# Editing a nanobody against HMG-CoA reductase

The starting design is a 118-residue nanobody with no well-defined position on its target, hydroxymethylglutaryl-CoA reductase from a Nitrospirota bacterium (possibly just one domain of it). All structures and outcomes here are model predictions, untested by experiment.

Target sequence: MKNIEAGFEFVLENSLAHATITRINKIELDSIEIPLSQIELRGESGSIKAESLNEEIPMPLDKGKAVNIVLSIAQLTGGEHSIKVSVATKEFGELNFQIKDTV

Starting nanobody: QVQLQESGGGLVQAGGSLRLSCAASGTISKFLLTGWYRQAPGKERELVAGITSGGNTYYADSVKSRFTISRDNAKNTVYLQMNSLKPEDTAVYYCAAHDSKSFRADYWGQGTQVTVSS

Here is the predicted structure of the unmutated complex.
């Protein structure tokens, strides 16, 4: 995870099987929910705003590939941060996970 | 640390059934996904079936409708019921668990051989 000019980004790597992300249900940074309007997914095939995702316009994510999640927020202070993510996928249903990393 | 132990593999004729068990030494309901991979000779290991922490199930297309995954949280055990087995299901089957704090399988069993004869 790292600060960038547009705000803050972290990476989701897929080690399971082919996944099709159809919705971002929720992202919490240090227990603060980030509005969907401030979330963008950047993958190999291009970028999409989280609020634009649906079953007809999803983000595909093959096994072994990654997507960058960009949060349009103020840059974070150095140190450890916690991100909770809930996404809907076609293949796995809802996946809920947590990332802890240092900026 | 969680240890995983598979059982239930063996030799079966095509069209037959087997049930695999994966006993865990600790709580498995918290993992992002717990399930079964298989690896046939000369092929890459593939995810066959899984159960998420939320209880959703995943199946590879090659096994849909024939295989059923289930989880008994009280026994910390995951089962794979394999029906209508085909020779192409022949592989070593591995139980695996994916920690919700990482996206990779962190725990693996030793594997159990399933052989389906024609």

Residues are numbered sequentially along each chain, not by an antibody scheme. Each trial edits the working design, the best nanobody so far, and is compared with it. CDR1, CDR2 and CDR3 are the nanobody's binding loops.

## S53N and S100P

What do asparagine in CDR2 and proline in CDR3 do together? The calculation favors S53N with S100P, and both enter the working design. The nanobody now settles along a target strand. N53 packs on target N96 and hydrogen-bonds to its backbone, while P100 makes a backbone-to-backbone hydrogen bond with target Q98. The amide may supply reach and the proline rigidity, but their contributions cannot be separated here.

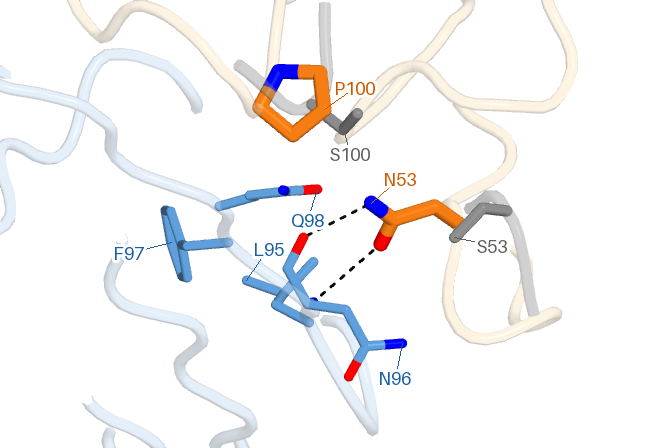
S53N and S100P near target L95, N96, F97 and Q98, with old side chains gray, new ones orange and target residues blue. Only one of the repeated predictions is pictured each time, with dashes for its possible hydrogen bonds; the text follows the consensus of the predictions, so the two can differ.

## L32P

How does proline fare in CDR1? L32P is far inferior by the score. L32 packs on target L95 and F97, whereas the variant has no reliable pose. Proline probably shortens that hydrophobic reach and may distort the loop.

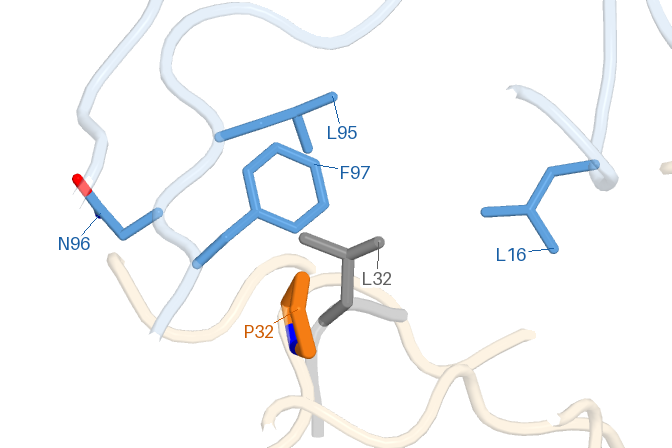
L32P near target L16, L95 and F97.

## G54R, Y58W and K101R

What follows from enlarging three loop residues? G54R, Y58W and K101R together are strongly disfavored by the calculation. In CDR2, G54 grazes target E94 and N96, and Y58 packs on target E91 and F92. In CDR3, K101 pairs its backbone with target Q98. The variant loses its defined placement, perhaps through crowding, though no single edit can be blamed.

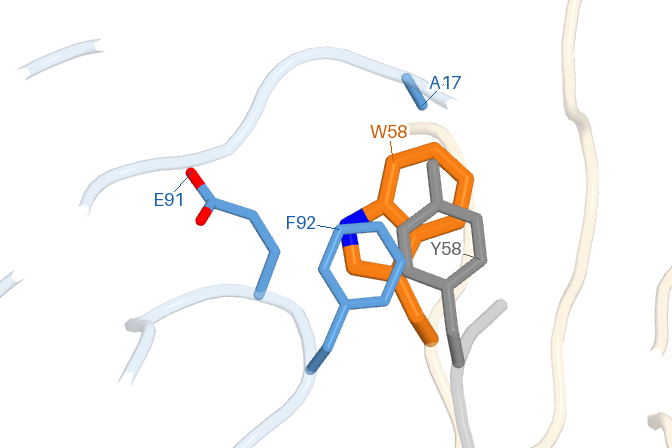
Y58W near target A17, E91 and F92.

## L32P and L33D

What if both CDR1 leucines change? L32P with L33D is expected to reduce affinity sharply. L32 covers target L95 and F97, and L33 rests on target F92, but the variant docks without confidence. Aspartate is a poor chemical match for a nonpolar ring, yet L32P alone already costs the pose.

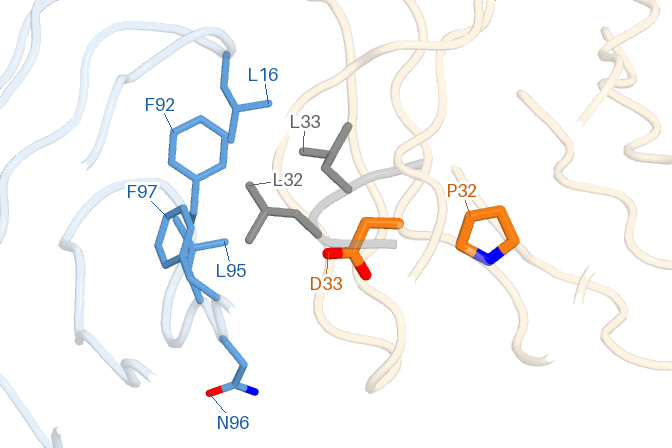
L32P and L33D, overlaid on the earlier pose, near target L16, F92, L95 and F97.

## N53T

Can threonine stand in for asparagine in CDR2? N53T is inferior by the score. N53 packs on target N96 and bonds to its backbone, while T53 leaves the placement uncertain. Threonine's shorter, branched side chain may be unable to reproduce that bond.

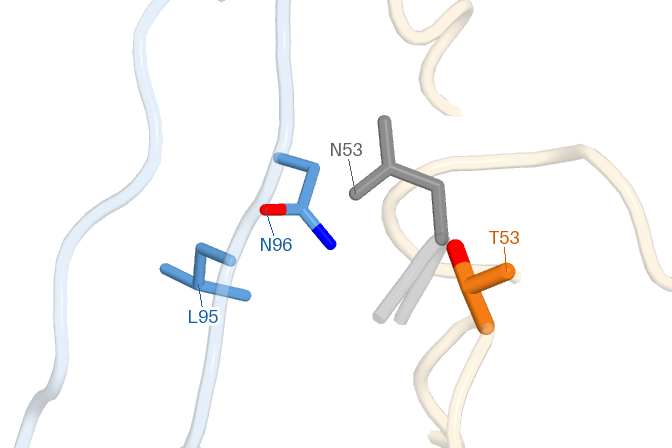
N53T near target L95 and N96.

## P100N

How does asparagine compare with proline in CDR3? P100N is about level by the score, so P100 stays. Either residue makes the backbone bond to target Q98, although neighboring K101 loses its own in the variant. A main-chain contact can survive a side-chain swap, and proline's rigidity appears dispensable.

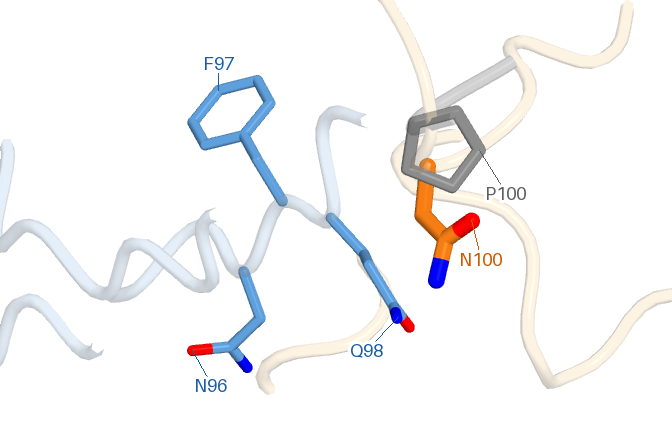
P100N near target N96, F97 and Q98.

## Y58R and K101Y

What if CDR2 gains a positive charge and CDR3 loses one? The calculation strongly disfavors Y58R with K101Y. Y58's packing on target E91 and F92 and K101's backbone bond to target Q98 give way to an unsettled pose. Arginine could in principle pair with E91, but may replace the ring poorly. Either edit could be responsible.

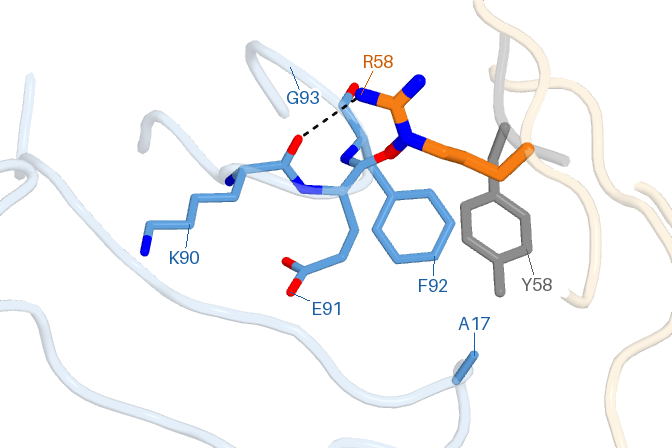
Y58R near target E91, F92 and G93.

## G54Y

What does a ring do in place of CDR2's glycine 54? A large reduction in affinity is expected from G54Y. G54 only brushes target E94 and N96, yet the variant has no dependable pose. Tyrosine may be too bulky, or the loop may need a backbone shape that glycine adopts easily.

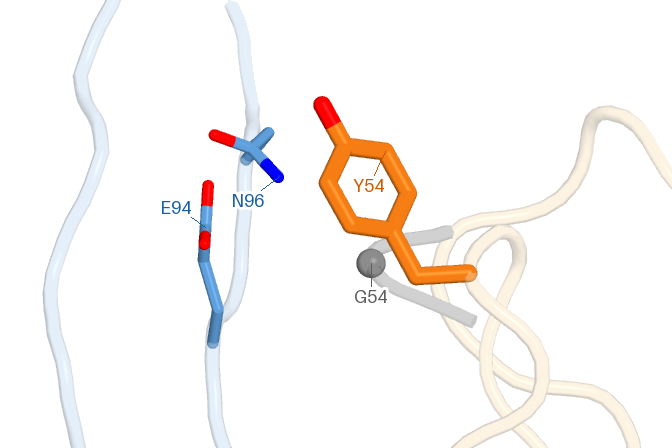
G54Y near target E94 and N96.

## L32M, N56D and Y58G

How do these CDR1 and CDR2 edits combine? By the score, the combination of L32M, N56D and Y58G is far inferior. L32 packs on target L95 and F97, and Y58 on E91 and F92. N56 lies against target G93 and bonds to the E94 backbone. The variant finds no clear position. Losing the ring and adding negative charge near glutamates are both plausible causes.

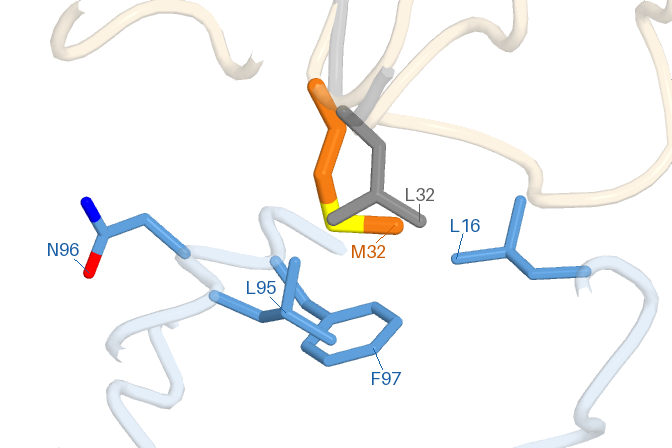
L32M, overlaid on the earlier pose, near target L16, L95 and F97.

## F103M

How does a flexible chain compare with a ring in CDR3? F103M is expected to enhance affinity and joins the working design. F103 packs on target L12, E13 and F97. M103 keeps the last two contacts and adds a hydrogen bond from its backbone to target S15. Methionine may mold to this surface more easily while staying nonpolar.

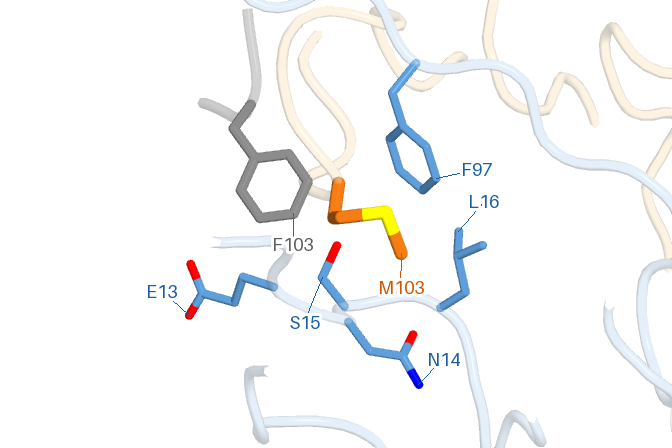
F103M, with the old binder laid onto the new pose, near target E13, S15 and F97.

## M103Y

What about tyrosine at the same position? The calculation disfavors M103Y. Y103 bonds to the target E13 backbone and packs on F97 and I99, but gives up the S15 bond. Elsewhere, L33 leaves target L16, N53 stops packing on target N96, and N56 loses its bond to target E94. The rigid ring may shift the whole nanobody.

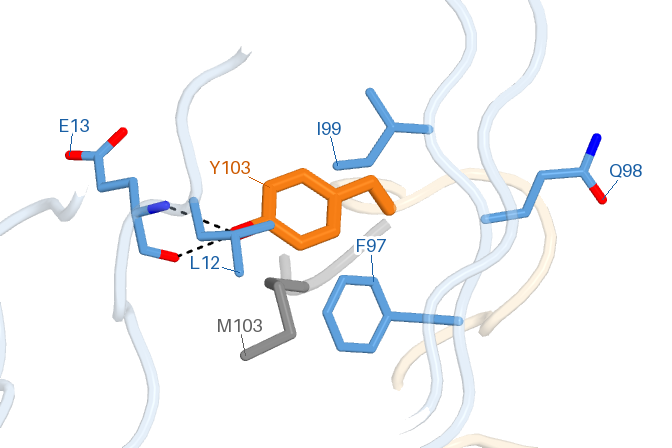
M103Y, with the old binder laid onto the new pose, near target E13, F97 and I99.

## L32R, T52M and R104H

What happens with one edit in each loop? L32R, T52M and R104H are jointly expected to reduce affinity greatly. L32 packs on target L95 and F97, T52 touches L95 and bonds to the E94 backbone, and R104 skims target S15. The variant's placement is unresolved. Charge on a hydrophobic patch or the loss of threonine's hydroxyl could each contribute.

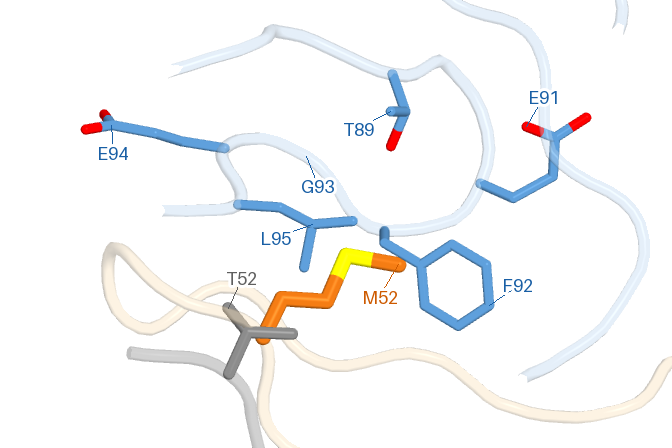
T52M, overlaid on the earlier pose, near target F92, E94 and L95.

## K101S

Does side-chain length matter at CDR3 position 101? K101S is superior by the score and is carried forward. Both residues pair their backbone with target Q98, so that bond does not need lysine. M103 loses its S15 bond, and the contacts do not explain the gain.

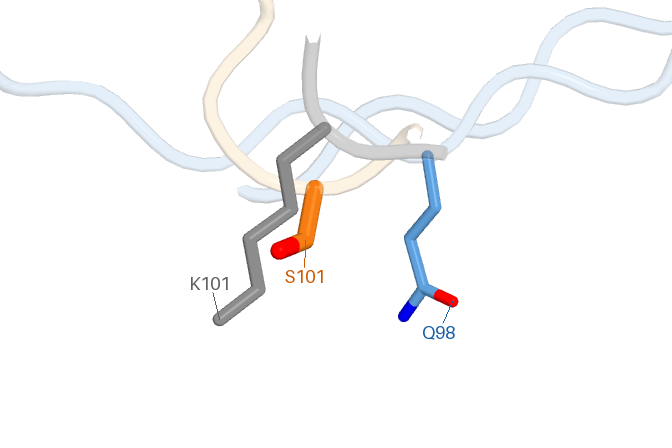
K101S near target Q98.

## T34I, H98T and S102T

How do three branched side chains fare? The calculation favors T34I, H98T and S102T together, and the working design takes all three. Position 34, in CDR1, has no steady target contact before or after. In CDR3, T98 keeps H98's packing on target L16 but loses its packing and hydrogen bond with S15. Position 102's light touch moves from target Q98 to E13.

Meanwhile, T52 gains packing on target F92, M103 regains its S15 bond, and P100 leaves target F97. The loops may be seated better, but no one edit earns the credit.

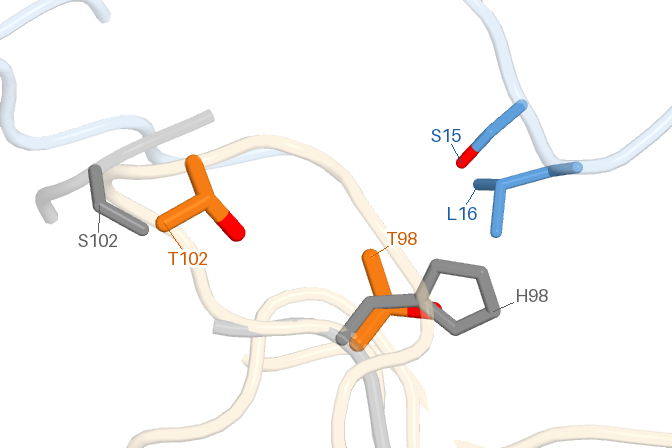
H98T and S102T near target S15 and L16.

## L32N

Can a polar residue of similar size replace this CDR1 leucine? L32N proves far inferior by the score. N32 keeps contact with target F97 but loses L95. T98 leaves target L16, and M103 loses packing on target L12 and E13. CDR3 makes new contacts with target I99, N14 and the E13 backbone, which evidently do not compensate. The L95–F97 patch seems to need leucine's nonpolar shape.

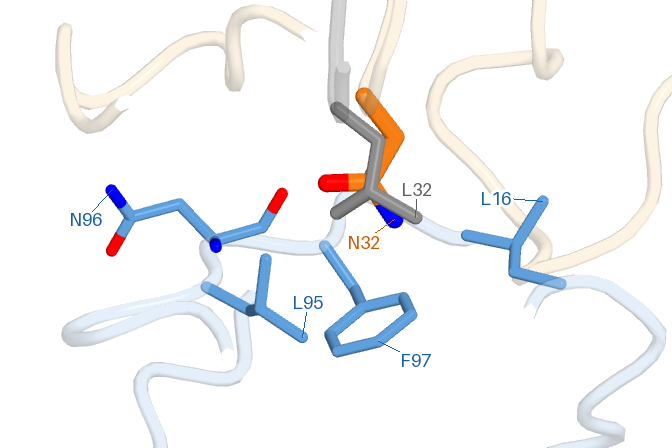
L32N near target L16, L95 and F97.

## M103S

What does a small polar residue do at CDR3 position 103? M103S is expected to reduce affinity. S103 keeps the backbone bond to target S15 but loses methionine's packing on L12, E13, F97 and I99, while L32 picks up target N96. This suggests that methionine's value lies largely in its packing.

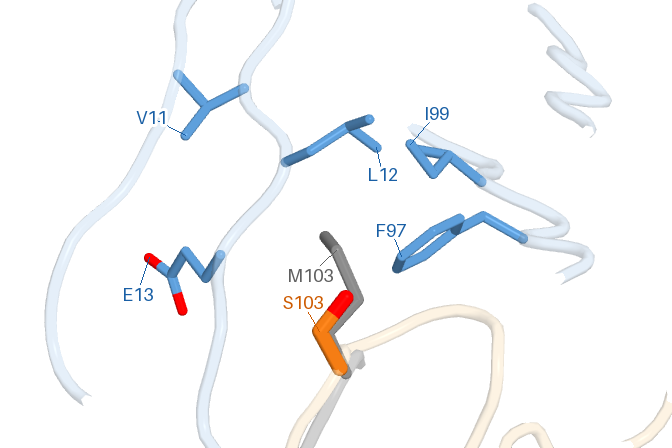
M103S near target L12, E13, F97 and I99.

## G54A, T98D and T102S

How do modest edits in CDR2 and CDR3 add up? G54A, T98D and T102S are disfavored as a set by the calculation. A54 packs on target E94, which glycine only grazes. D98 still touches target L16, and S102 brushes target E13 and F97. L32, P100 and M103 gain contacts, but L33 and framework L47 lose target L16, and T52 loses target F92. Charge beside L16 may disturb this hydrophobic cluster, though the edit is not tested alone.

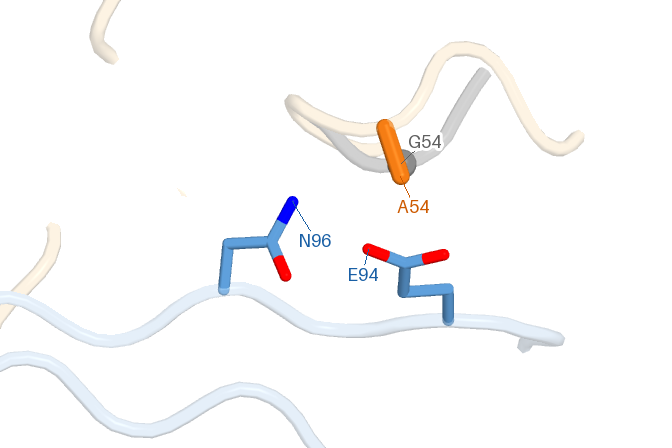
G54A near target E94 and N96.

## L33G, T57W and Y58K

What comes of redistributing bulk across CDR1 and CDR2? The calculation heavily disfavors L33G with T57W and Y58K. L33 packs on target L16 and F92, T57 just reaches target E91, and Y58 packs on E91 and F92. The variant has no convincing pose, possibly because F92 loses two partners at once.

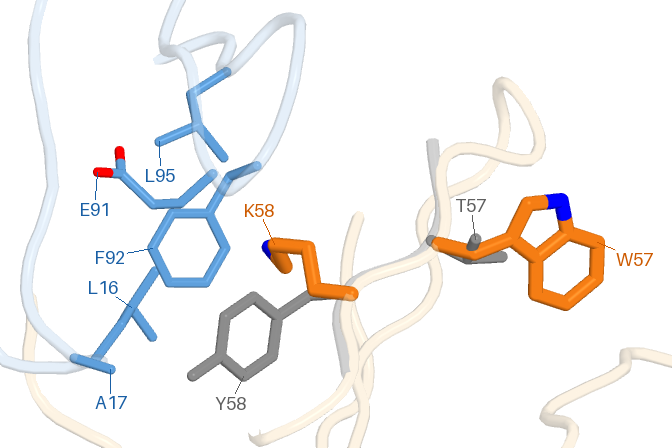
T57W and Y58K, overlaid on the earlier pose, near target L16, E91 and F92.

## The resulting design

The best design carries T34I, S53N, H98T, S100P, K101S, S102T and F103M. It is far superior to the start by the score, and its interface is predicted with confidence.

Final nanobody: QVQLQESGGGLVQAGGSLRLSCAASGTISKFLLIGWYRQAPGKERELVAGITNGGNTYYADSVKSRFTISRDNAKNTVYLQMNSLKPEDTAVYYCAATDPSTMRADYWGQGTQVTVSS

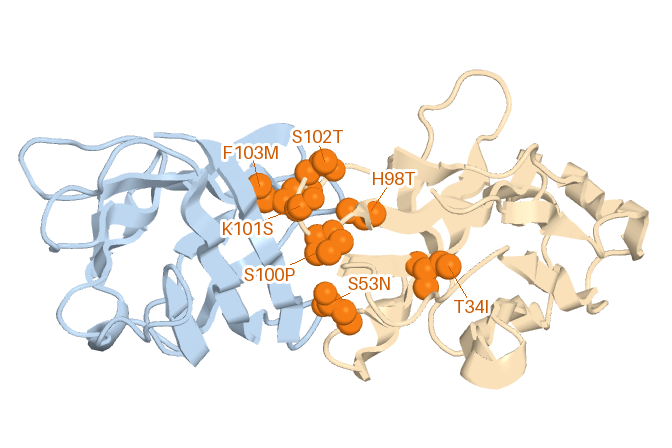
The final complex, with the target pale blue, the binder pale orange and side chains changed from the start as orange spheres.

## What this target wants

The predictions favor nonpolar cover over the target's hydrophobic residues. Binder L32 covers L95 and F97, while L33 and L47 share L16 and F92, helped by T98 on L16 and Y58 on F92. At binder position 103, flexible methionine spans target L12, E13, F97 and I99 and is preferred to phenylalanine, tyrosine or serine.

They also favor compact polar residues along the target's exposed backbone, with binder T52 and N56 bonding to E94, and N53 to N96. Binder position 100 meets target Q98 through its main chain and accepts proline or asparagine, while serine is preferred to lysine at 101. Binder R104 adds a salt bridge to target E13.

The clearest edits to avoid are proline or asparagine at binder position 32, tyrosine at 54 and threonine at 53. Replacing L33 or Y58 also looks risky, although those positions change only alongside others.